# Side-chain changes in a minibinder against an Acidobacteriota zinc-finger protein

The target was a transcription factor zinc-finger domain-containing protein from unclassified Acidobacteriota, possibly represented here by a single domain. Its site combined a helical stretch bearing serines and arginines with hydrophobic strand residues and several proline-containing loops.

Target sequence: MSNSDIVSRADKALRPVLKELGRFPWIRLEGCCAGHKPEDSLWLEINILGSSGLRRLMELLKILDGKLAGTDCRLDCLLSYAAGVESSPAPHGWIPTAVEIFWPSRNDWRRSQSMVIETMLSSIEEFSSRLSEPSNPPCAINYCPFCSSSFIRIDTVEKSGYHRYRCGDCDMTWTMIDPVA

Starting binder, 94 residues: MKTYKLDVENNPEVKKLLDELYEEIKEIILEHAKNEYYKAEQLELAESLYKMLEFGEEIPESTIRFIVEYALLGASKEQIEEIYQKVMDLFKKS

The predicted pose of the binder on its target:
């Protein structure tokens, strides 16, 4: 399924975001939801081309997280490695990822949703205006994927075998899907 | 966006050309990569392209160009374009 097929099927509010993301040759869109109820979240399922694409995604998410600072919204990124147990087929060289943004479940949640979508567009614009050369070495499993710091701690235990980590240097968080043990 | 798919299974000559091109790409990376970190990333991208082509995945033209340009970062623009054309020529023979 092509990126443009995913864009055409997406929630109307998200189509501008997906159109911009789909211009990146290192992104393959898989699915999305803008949220339909106050308790919903906004989520994107995307495949990222190799370590290079993942580093570019982390730079984009750092911009987005910075723009969400001071709001009630929270960004999370789920990093997974294909373990042969996932039902979603990822092409060779692509890394399945999920990006999710949560807002408080309130009557005004559509204001939060609209603000998040505008912030995503603003983040993509800022990211696109920067030099594209990677500034950090490739991420290793024991280092922060955003800044390569070795100062990593477990923030919370989400599920059996799943952990949310936090970087002591850049304060970004991410969730790891436990690889086959 | 236009996509490309290689048929290796029915074209043994194409498989041979793919293998030779992959070795050429790796040699260029080893000669031109800036340091050990970039070398590892560039070799990863080259291997990903090889596997996508050998498996016969449908690959967008923009993705093929991205991989070739970034896998060969440090090589001349002329050499990068030459390799890109060799990749695209494989599809014509398939």
């Amino acid at each position: 399924m092509s990126n443009s097929d995913i864009v055409s099927r997406a929630d109307k509010a998200l189509r501008p975001v997906l159109k911009e993301l789909g211009r990146f040759p290192w992104i393959r869109l898989e699915g999305c939801c803008a949220g339909h109820k106050p308790e919903d979240s906004l989520w994107l399922e995307i495949n990222i081309l190799g370590s290079s694409g993942l580093r570019r995604l982390m730079e984009l998410l750092k911009i987005l997280d910075g723009k969400l600072a001071g709001t009630d919204c929270r960004l999370d990124c789920l990093l997974s490695y294909a373990a042969g147990v996932e039902s979603s087929p990822a092409p060779h060289g692509w890394i399945p990822t999920a990006v999710e943004i949560f807002w408080p479940s309130r009557n005004d949640w559509r204001r939060s949703q609209s603000m998040v979508i505008e912030t995503m567009l603003s983040s993509i614009e800022e990211f696109s205006s920067r030099l594209s050369e990677p500034s950090n070495p490739p991420c290793a499993i024991n280092y922060c994927p955003f800044c390569s710091s070795s100062f990593i701690r477990i923030d919370t235990v989400e599920k059996s075998g799943y952990h949310r980590y936090r970087c002591g240097d850049c304060d970004m968080t991410w969730t790891m899907i436990d690889p086959v043990a | 966006m236009k996509t490309y798919k290689l048929d290796v299974e029915n074209n043994p000559e194409v498989k041979k050309l793919l293998d030779e091109l992959y070795e050429e790409i790796k040699e260029i990376i080893l000669e031109h990569a800036k340091n050990e970190y970039y070398k590892a990333e560039q070799l990863e991208l080259a291997e990903s392209l090889y596997k996508m082509l050998e498996f016969g995945e449908e690959i967008p033209e923009s993705t093929i160009r991205f991989i070739v340009e970034y896998a060969l970062l440090g090589a001349s623009k002329e050499q990068i374009e030459e390799i890109y054309q060799k990749v695209m020529d494989l599809f014509k023979k398939s």

All structures and binding effects described here came from computation, and only experiments could confirm them.

In the starting model, binder helix 2 reached target S51, S52 and R55 through E41 and E44, while its far end gathered around target H92. Binder helix 3 lay against target P25, W26, L49 and R56. Each step made one change to the reference, the best design up to that point, and was compared with it.

## The surface around target P25 and L49

L45E scored below the starting design. Binder L45, in helix 2, had only grazed target L49 and S52, yet with glutamate there the complex could not be modelled reliably. A charge was probably unwelcome beside a hydrophobic target residue, or the leucine may have supported the binder's own fold.

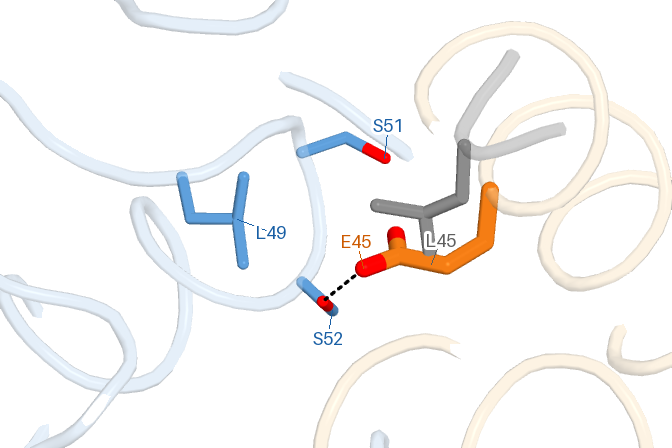
L45E near target L49, S51 and S52, with the old side chain in gray, the new one in orange and target residues in blue. Only one of the repeated predictions is pictured each time, with dashes for its possible hydrogen bonds; only those that persist from model to model count as bonds in the text.

T63K also ranked lower than the start. Binder T63, in helix 3, had formed a hydrogen bond to the backbone of target P25, whereas the lysine variant had no dependable placement. A long, charged side chain probably could not reproduce the close approach of threonine's hydroxyl.

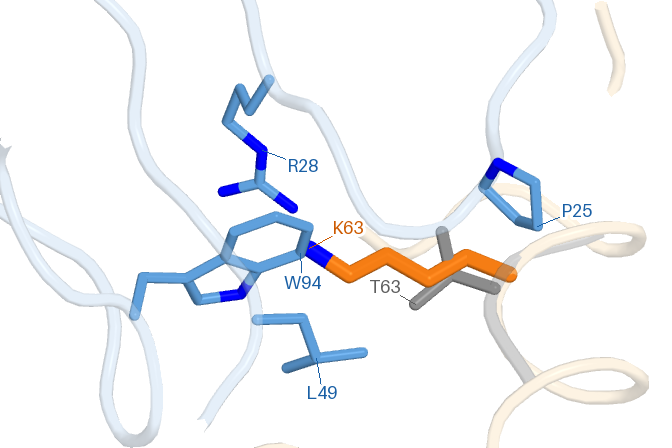
T63K laid onto the earlier design's pose, with target P25, R28, L49 and W94.

S62D was predicted to bind far better and became the reference. Serine at this helix 3 position had made only marginal contact with target P25, while aspartate rested against its ring. The fuller contact may have helped, as might attraction to nearby target R23, although no salt bridge was seen.

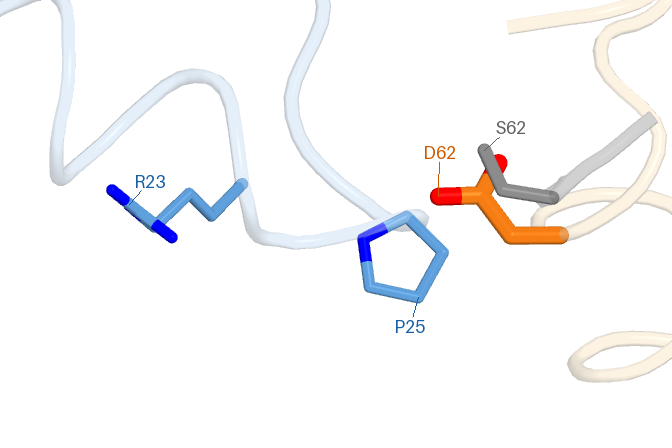
S62D beside target R23 and P25.

F66M ranked far lower than the new reference. The ring of binder F66, in helix 3, had lain against target P25, W26, L49 and R56, and methionine left the binding arrangement uncertain. Hydrophobic character alone seemed insufficient, perhaps because a thin, flexible chain could not cover this patch as a flat ring did.

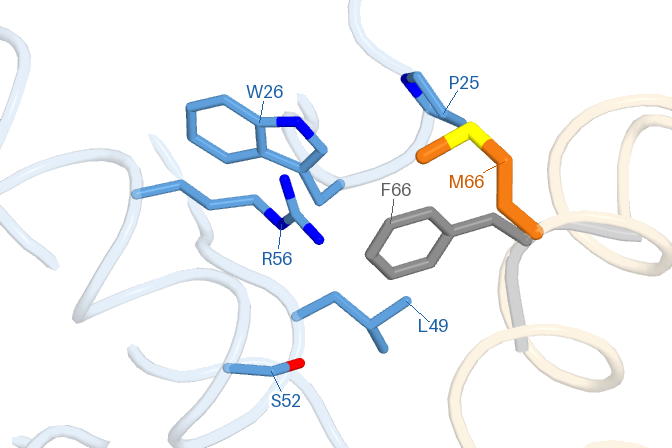
F66M superimposed on the earlier design's pose, with target P25, W26, L49, S52 and R56.

D62E scored below the reference, so aspartate stayed. Glutamate preserved the charge but only brushed target P25, against which aspartate had nestled. Its extra methylene apparently spoiled the fit, suggesting that negative charge alone did not account for aspartate's advantage.

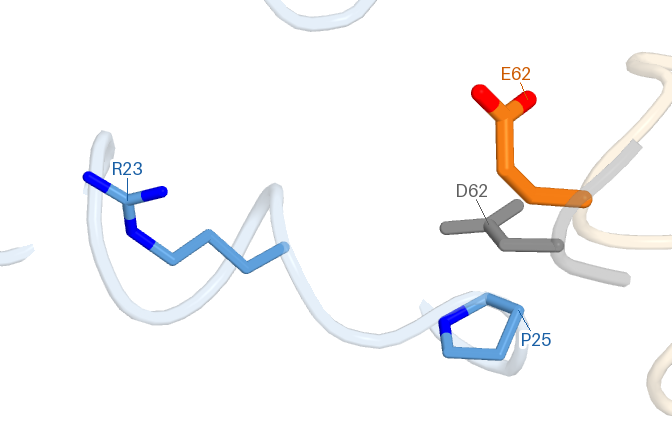
D62E beside target R23 and P25.

F66W ranked higher and joined S62D in the reference. Tryptophan retained the contacts with target P25, W26, L49 and R56 and extended to S52. One helical turn away, binder Y70 gave up its contact with target S52 and its hydrogen bond to R55, settling against R56 instead. Together with the methionine result, this suggested that the patch favored a broad aromatic surface.

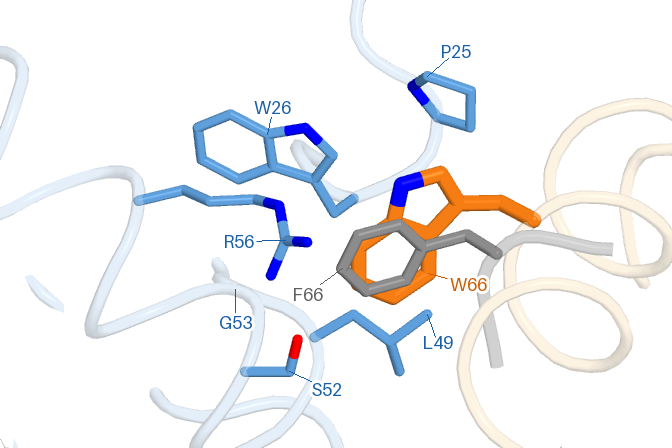
F66W among target P25, W26, L49, S52, G53 and R56.

## The target's P138 loop and the helix at S51

Y37E was predicted to bind worse than this reference. Binder Y37, in helix 2, had leaned on target P137 and P138 and hydrogen-bonded to the backbone of N136. Glutamate kept the proline contacts but lost the bond. New interactions of binder E41 with target S52 and binder E44 with target S51 evidently did not compensate.

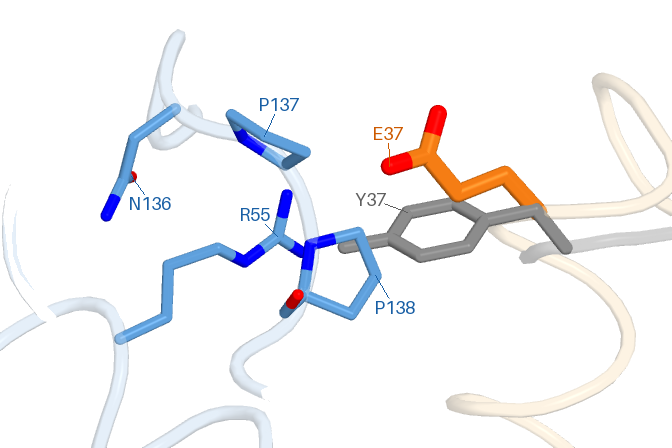
Y37E with target R55, N136, P137 and P138.

Y37V likewise ranked lower. Valine lost both the hydrogen bond and the proline contacts, merely skimming target C139. Binder Y38 picked up target P137, while binder E41 no longer pressed against target S52. The two replacements suggested that tyrosine suited this loop by combining reach, a ring to lay against prolines and a hydroxyl able to donate a hydrogen bond.

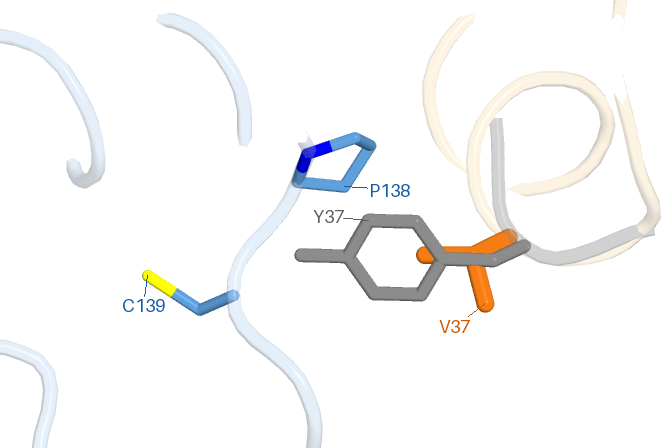
Y37V with target P138 and C139, the old binder laid onto the new pose.

E44Q scored far below the reference. Binder E44, in helix 2, had hydrogen-bonded to both the backbone and the side chain of target S51, but glutamine held no consistent contact with the target. Hydrogen bonds did appear from binder Y38 to the target N136 backbone and from binder Y70 to target R56. Because the two side chains were similar in size, the carboxylate probably mattered: exposed backbone NH groups at the start of a helix, where target S51 sat, tend to welcome negative charge.

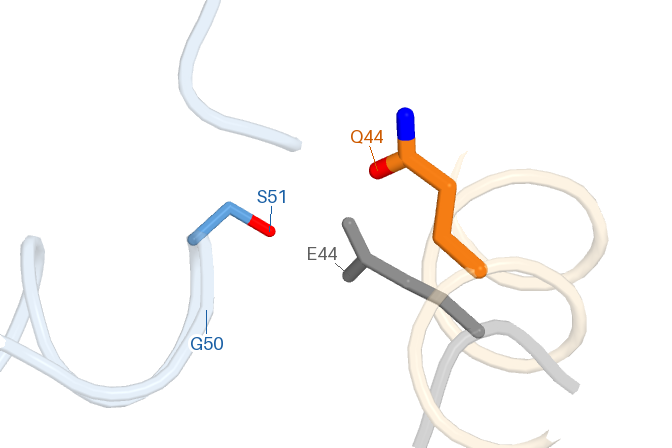
E44Q next to target G50 and S51.

With E41N, the design was predicted to bind far worse. Binder E41 had fitted against target S51 and S52, hydrogen-bonded to the S52 backbone and formed a salt bridge with R55. The shorter, neutral asparagine engaged target N136 and its backbone instead. Contacts of binder Y37, W66 and Y70 also rearranged, but losing the hold on the target helix was the likelier cause.

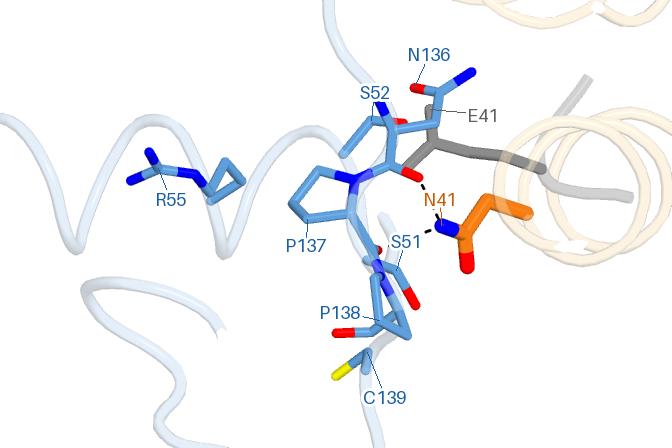
E41N with target S51, S52, R55 and the stretch from N136 to C139.

E41D also ranked far lower, leaving glutamate in place. Aspartate kept the charge but met target P138 rather than S51, S52 and R55. The binder shifted on the target, and its Y37 lost contact with target P137. This position therefore seemed to need a carboxylate held at glutamate's full reach.

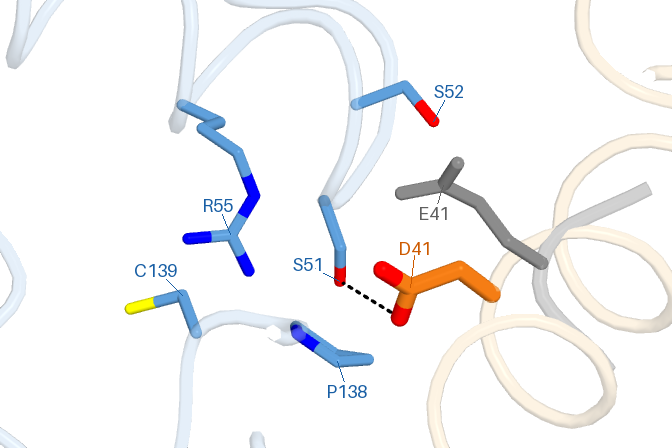
E41D with target S51, S52, R55, P138 and C139.

## The region between target P25 and G93

T63R scored far below the reference. As with lysine, the model gave no trustworthy complex, so nothing could be identified as replacing threonine's hydrogen bond to the target P25 backbone. Both substitutes were long and positively charged, and the results could not separate crowding from repulsion by nearby target R28.

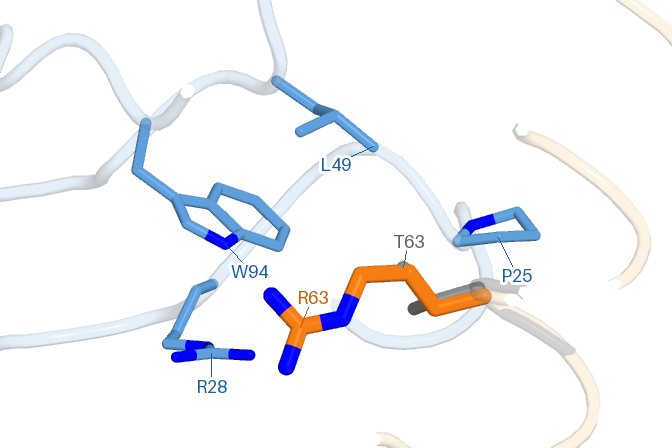
T63R overlaid on the earlier design's pose, with target P25, R28, L49 and W94.

Far worse binding was predicted for S48T. Binder S48, in helix 2, had lightly contacted target H92 and G93, and threonine made similarly faint contact with L49 and G93. Binder L45 gained contact with target S52, but binder E41 and M52 lost their packing against target S51 and H92, respectively. The added methyl group may have nudged the helix, although the residue's own contacts did not explain so large an effect.

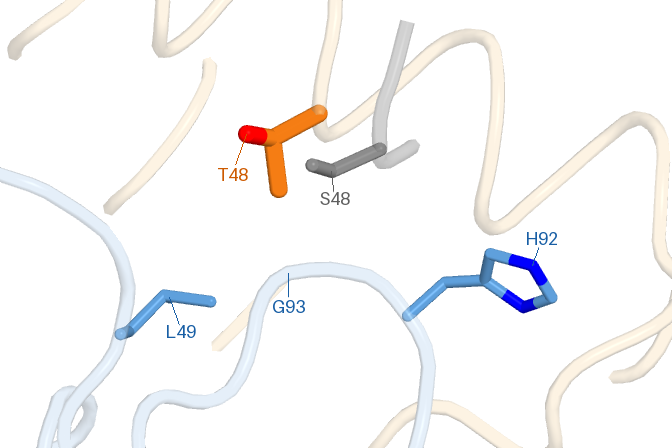
S48T near target L49, H92 and G93.

## Target R56 and the H92 loop

Y70E ranked higher and was carried forward with S62D and F66W. In the reference, this helix 3 tyrosine had simply rested against target R56. Glutamate formed a salt bridge with that arginine and a hydrogen bond to target S52, while binder E41 gained contact with target P138. A carboxylate appeared to complement this polar, positively charged surface better than the ring had.

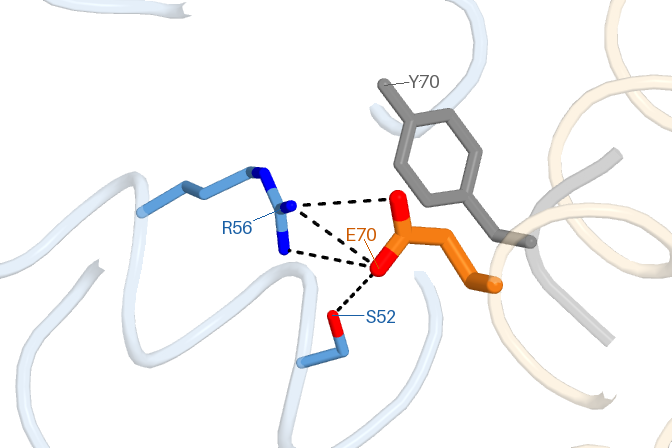
Y70E facing target S52 and R56.

E57M scored below the updated reference and was not kept. Binder E57, in the loop between helices 2 and 3, had contacted target P91 and H92 and hydrogen-bonded to the histidine. Methionine retained only the P91 contact, and binder E41 lost touch with target P138. The histidine probably needed a polar partner here, a role for which methionine was poorly suited.

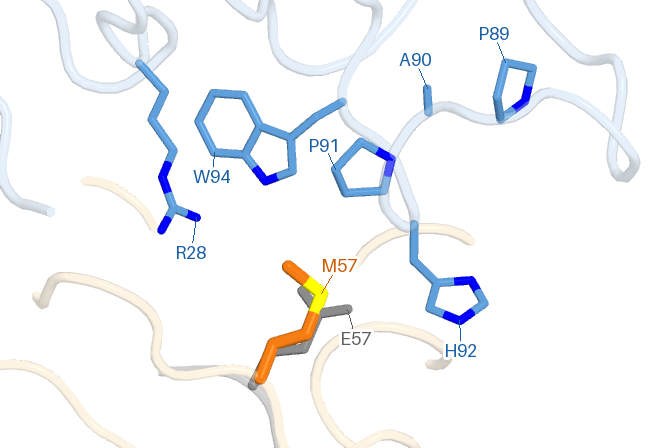
E57M with target R28, P89, A90, P91, H92 and W94.

## The interface as a whole

The best design overall was S62D+F66W+Y70E. It ranked far higher than the start, and its interface was predicted with confidence.

Final sequence: MKTYKLDVENNPEVKKLLDELYEEIKEIILEHAKNEYYKAEQLELAESLYKMLEFGEEIPEDTIRWIVEEALLGASKEQIEEIYQKVMDLFKKS

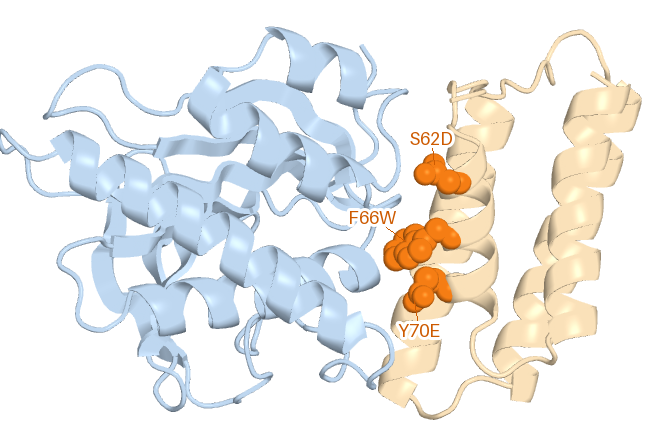
The whole final complex, with the target in pale blue, the binder in pale orange and side chains that differ from the start as orange spheres.

The predictions favored binder glutamates at positions 41, 44 and 70, meeting the target helix at S51, S52, R55 and R56. Beside them, they favored tryptophan at binder position 66, spread across target P25, W26 and L49, with the compact binder residues D62 and T63 against target P25. Toward the edges, they preferred binder Y37 on the target's P138 loop and binder E57 as a hydrogen-bond partner for target H92. Binder K51, M52 and F55 also surrounded that histidine, and binder I67 covered target L49, but these positions were not varied.

The changes the predictions argued against in the binder were shortening E41, neutralizing E41 or E44, lengthening D62, and removing the aromatic ring at 37 or 66. They also disfavored long basic side chains at 63, glutamate at 45, threonine at 48 and methionine at 57. Overall, the modelled target preferred aromatic cover on its hydrophobic patch, bordered by acidic side chains whose lengths matched the distance to their partners.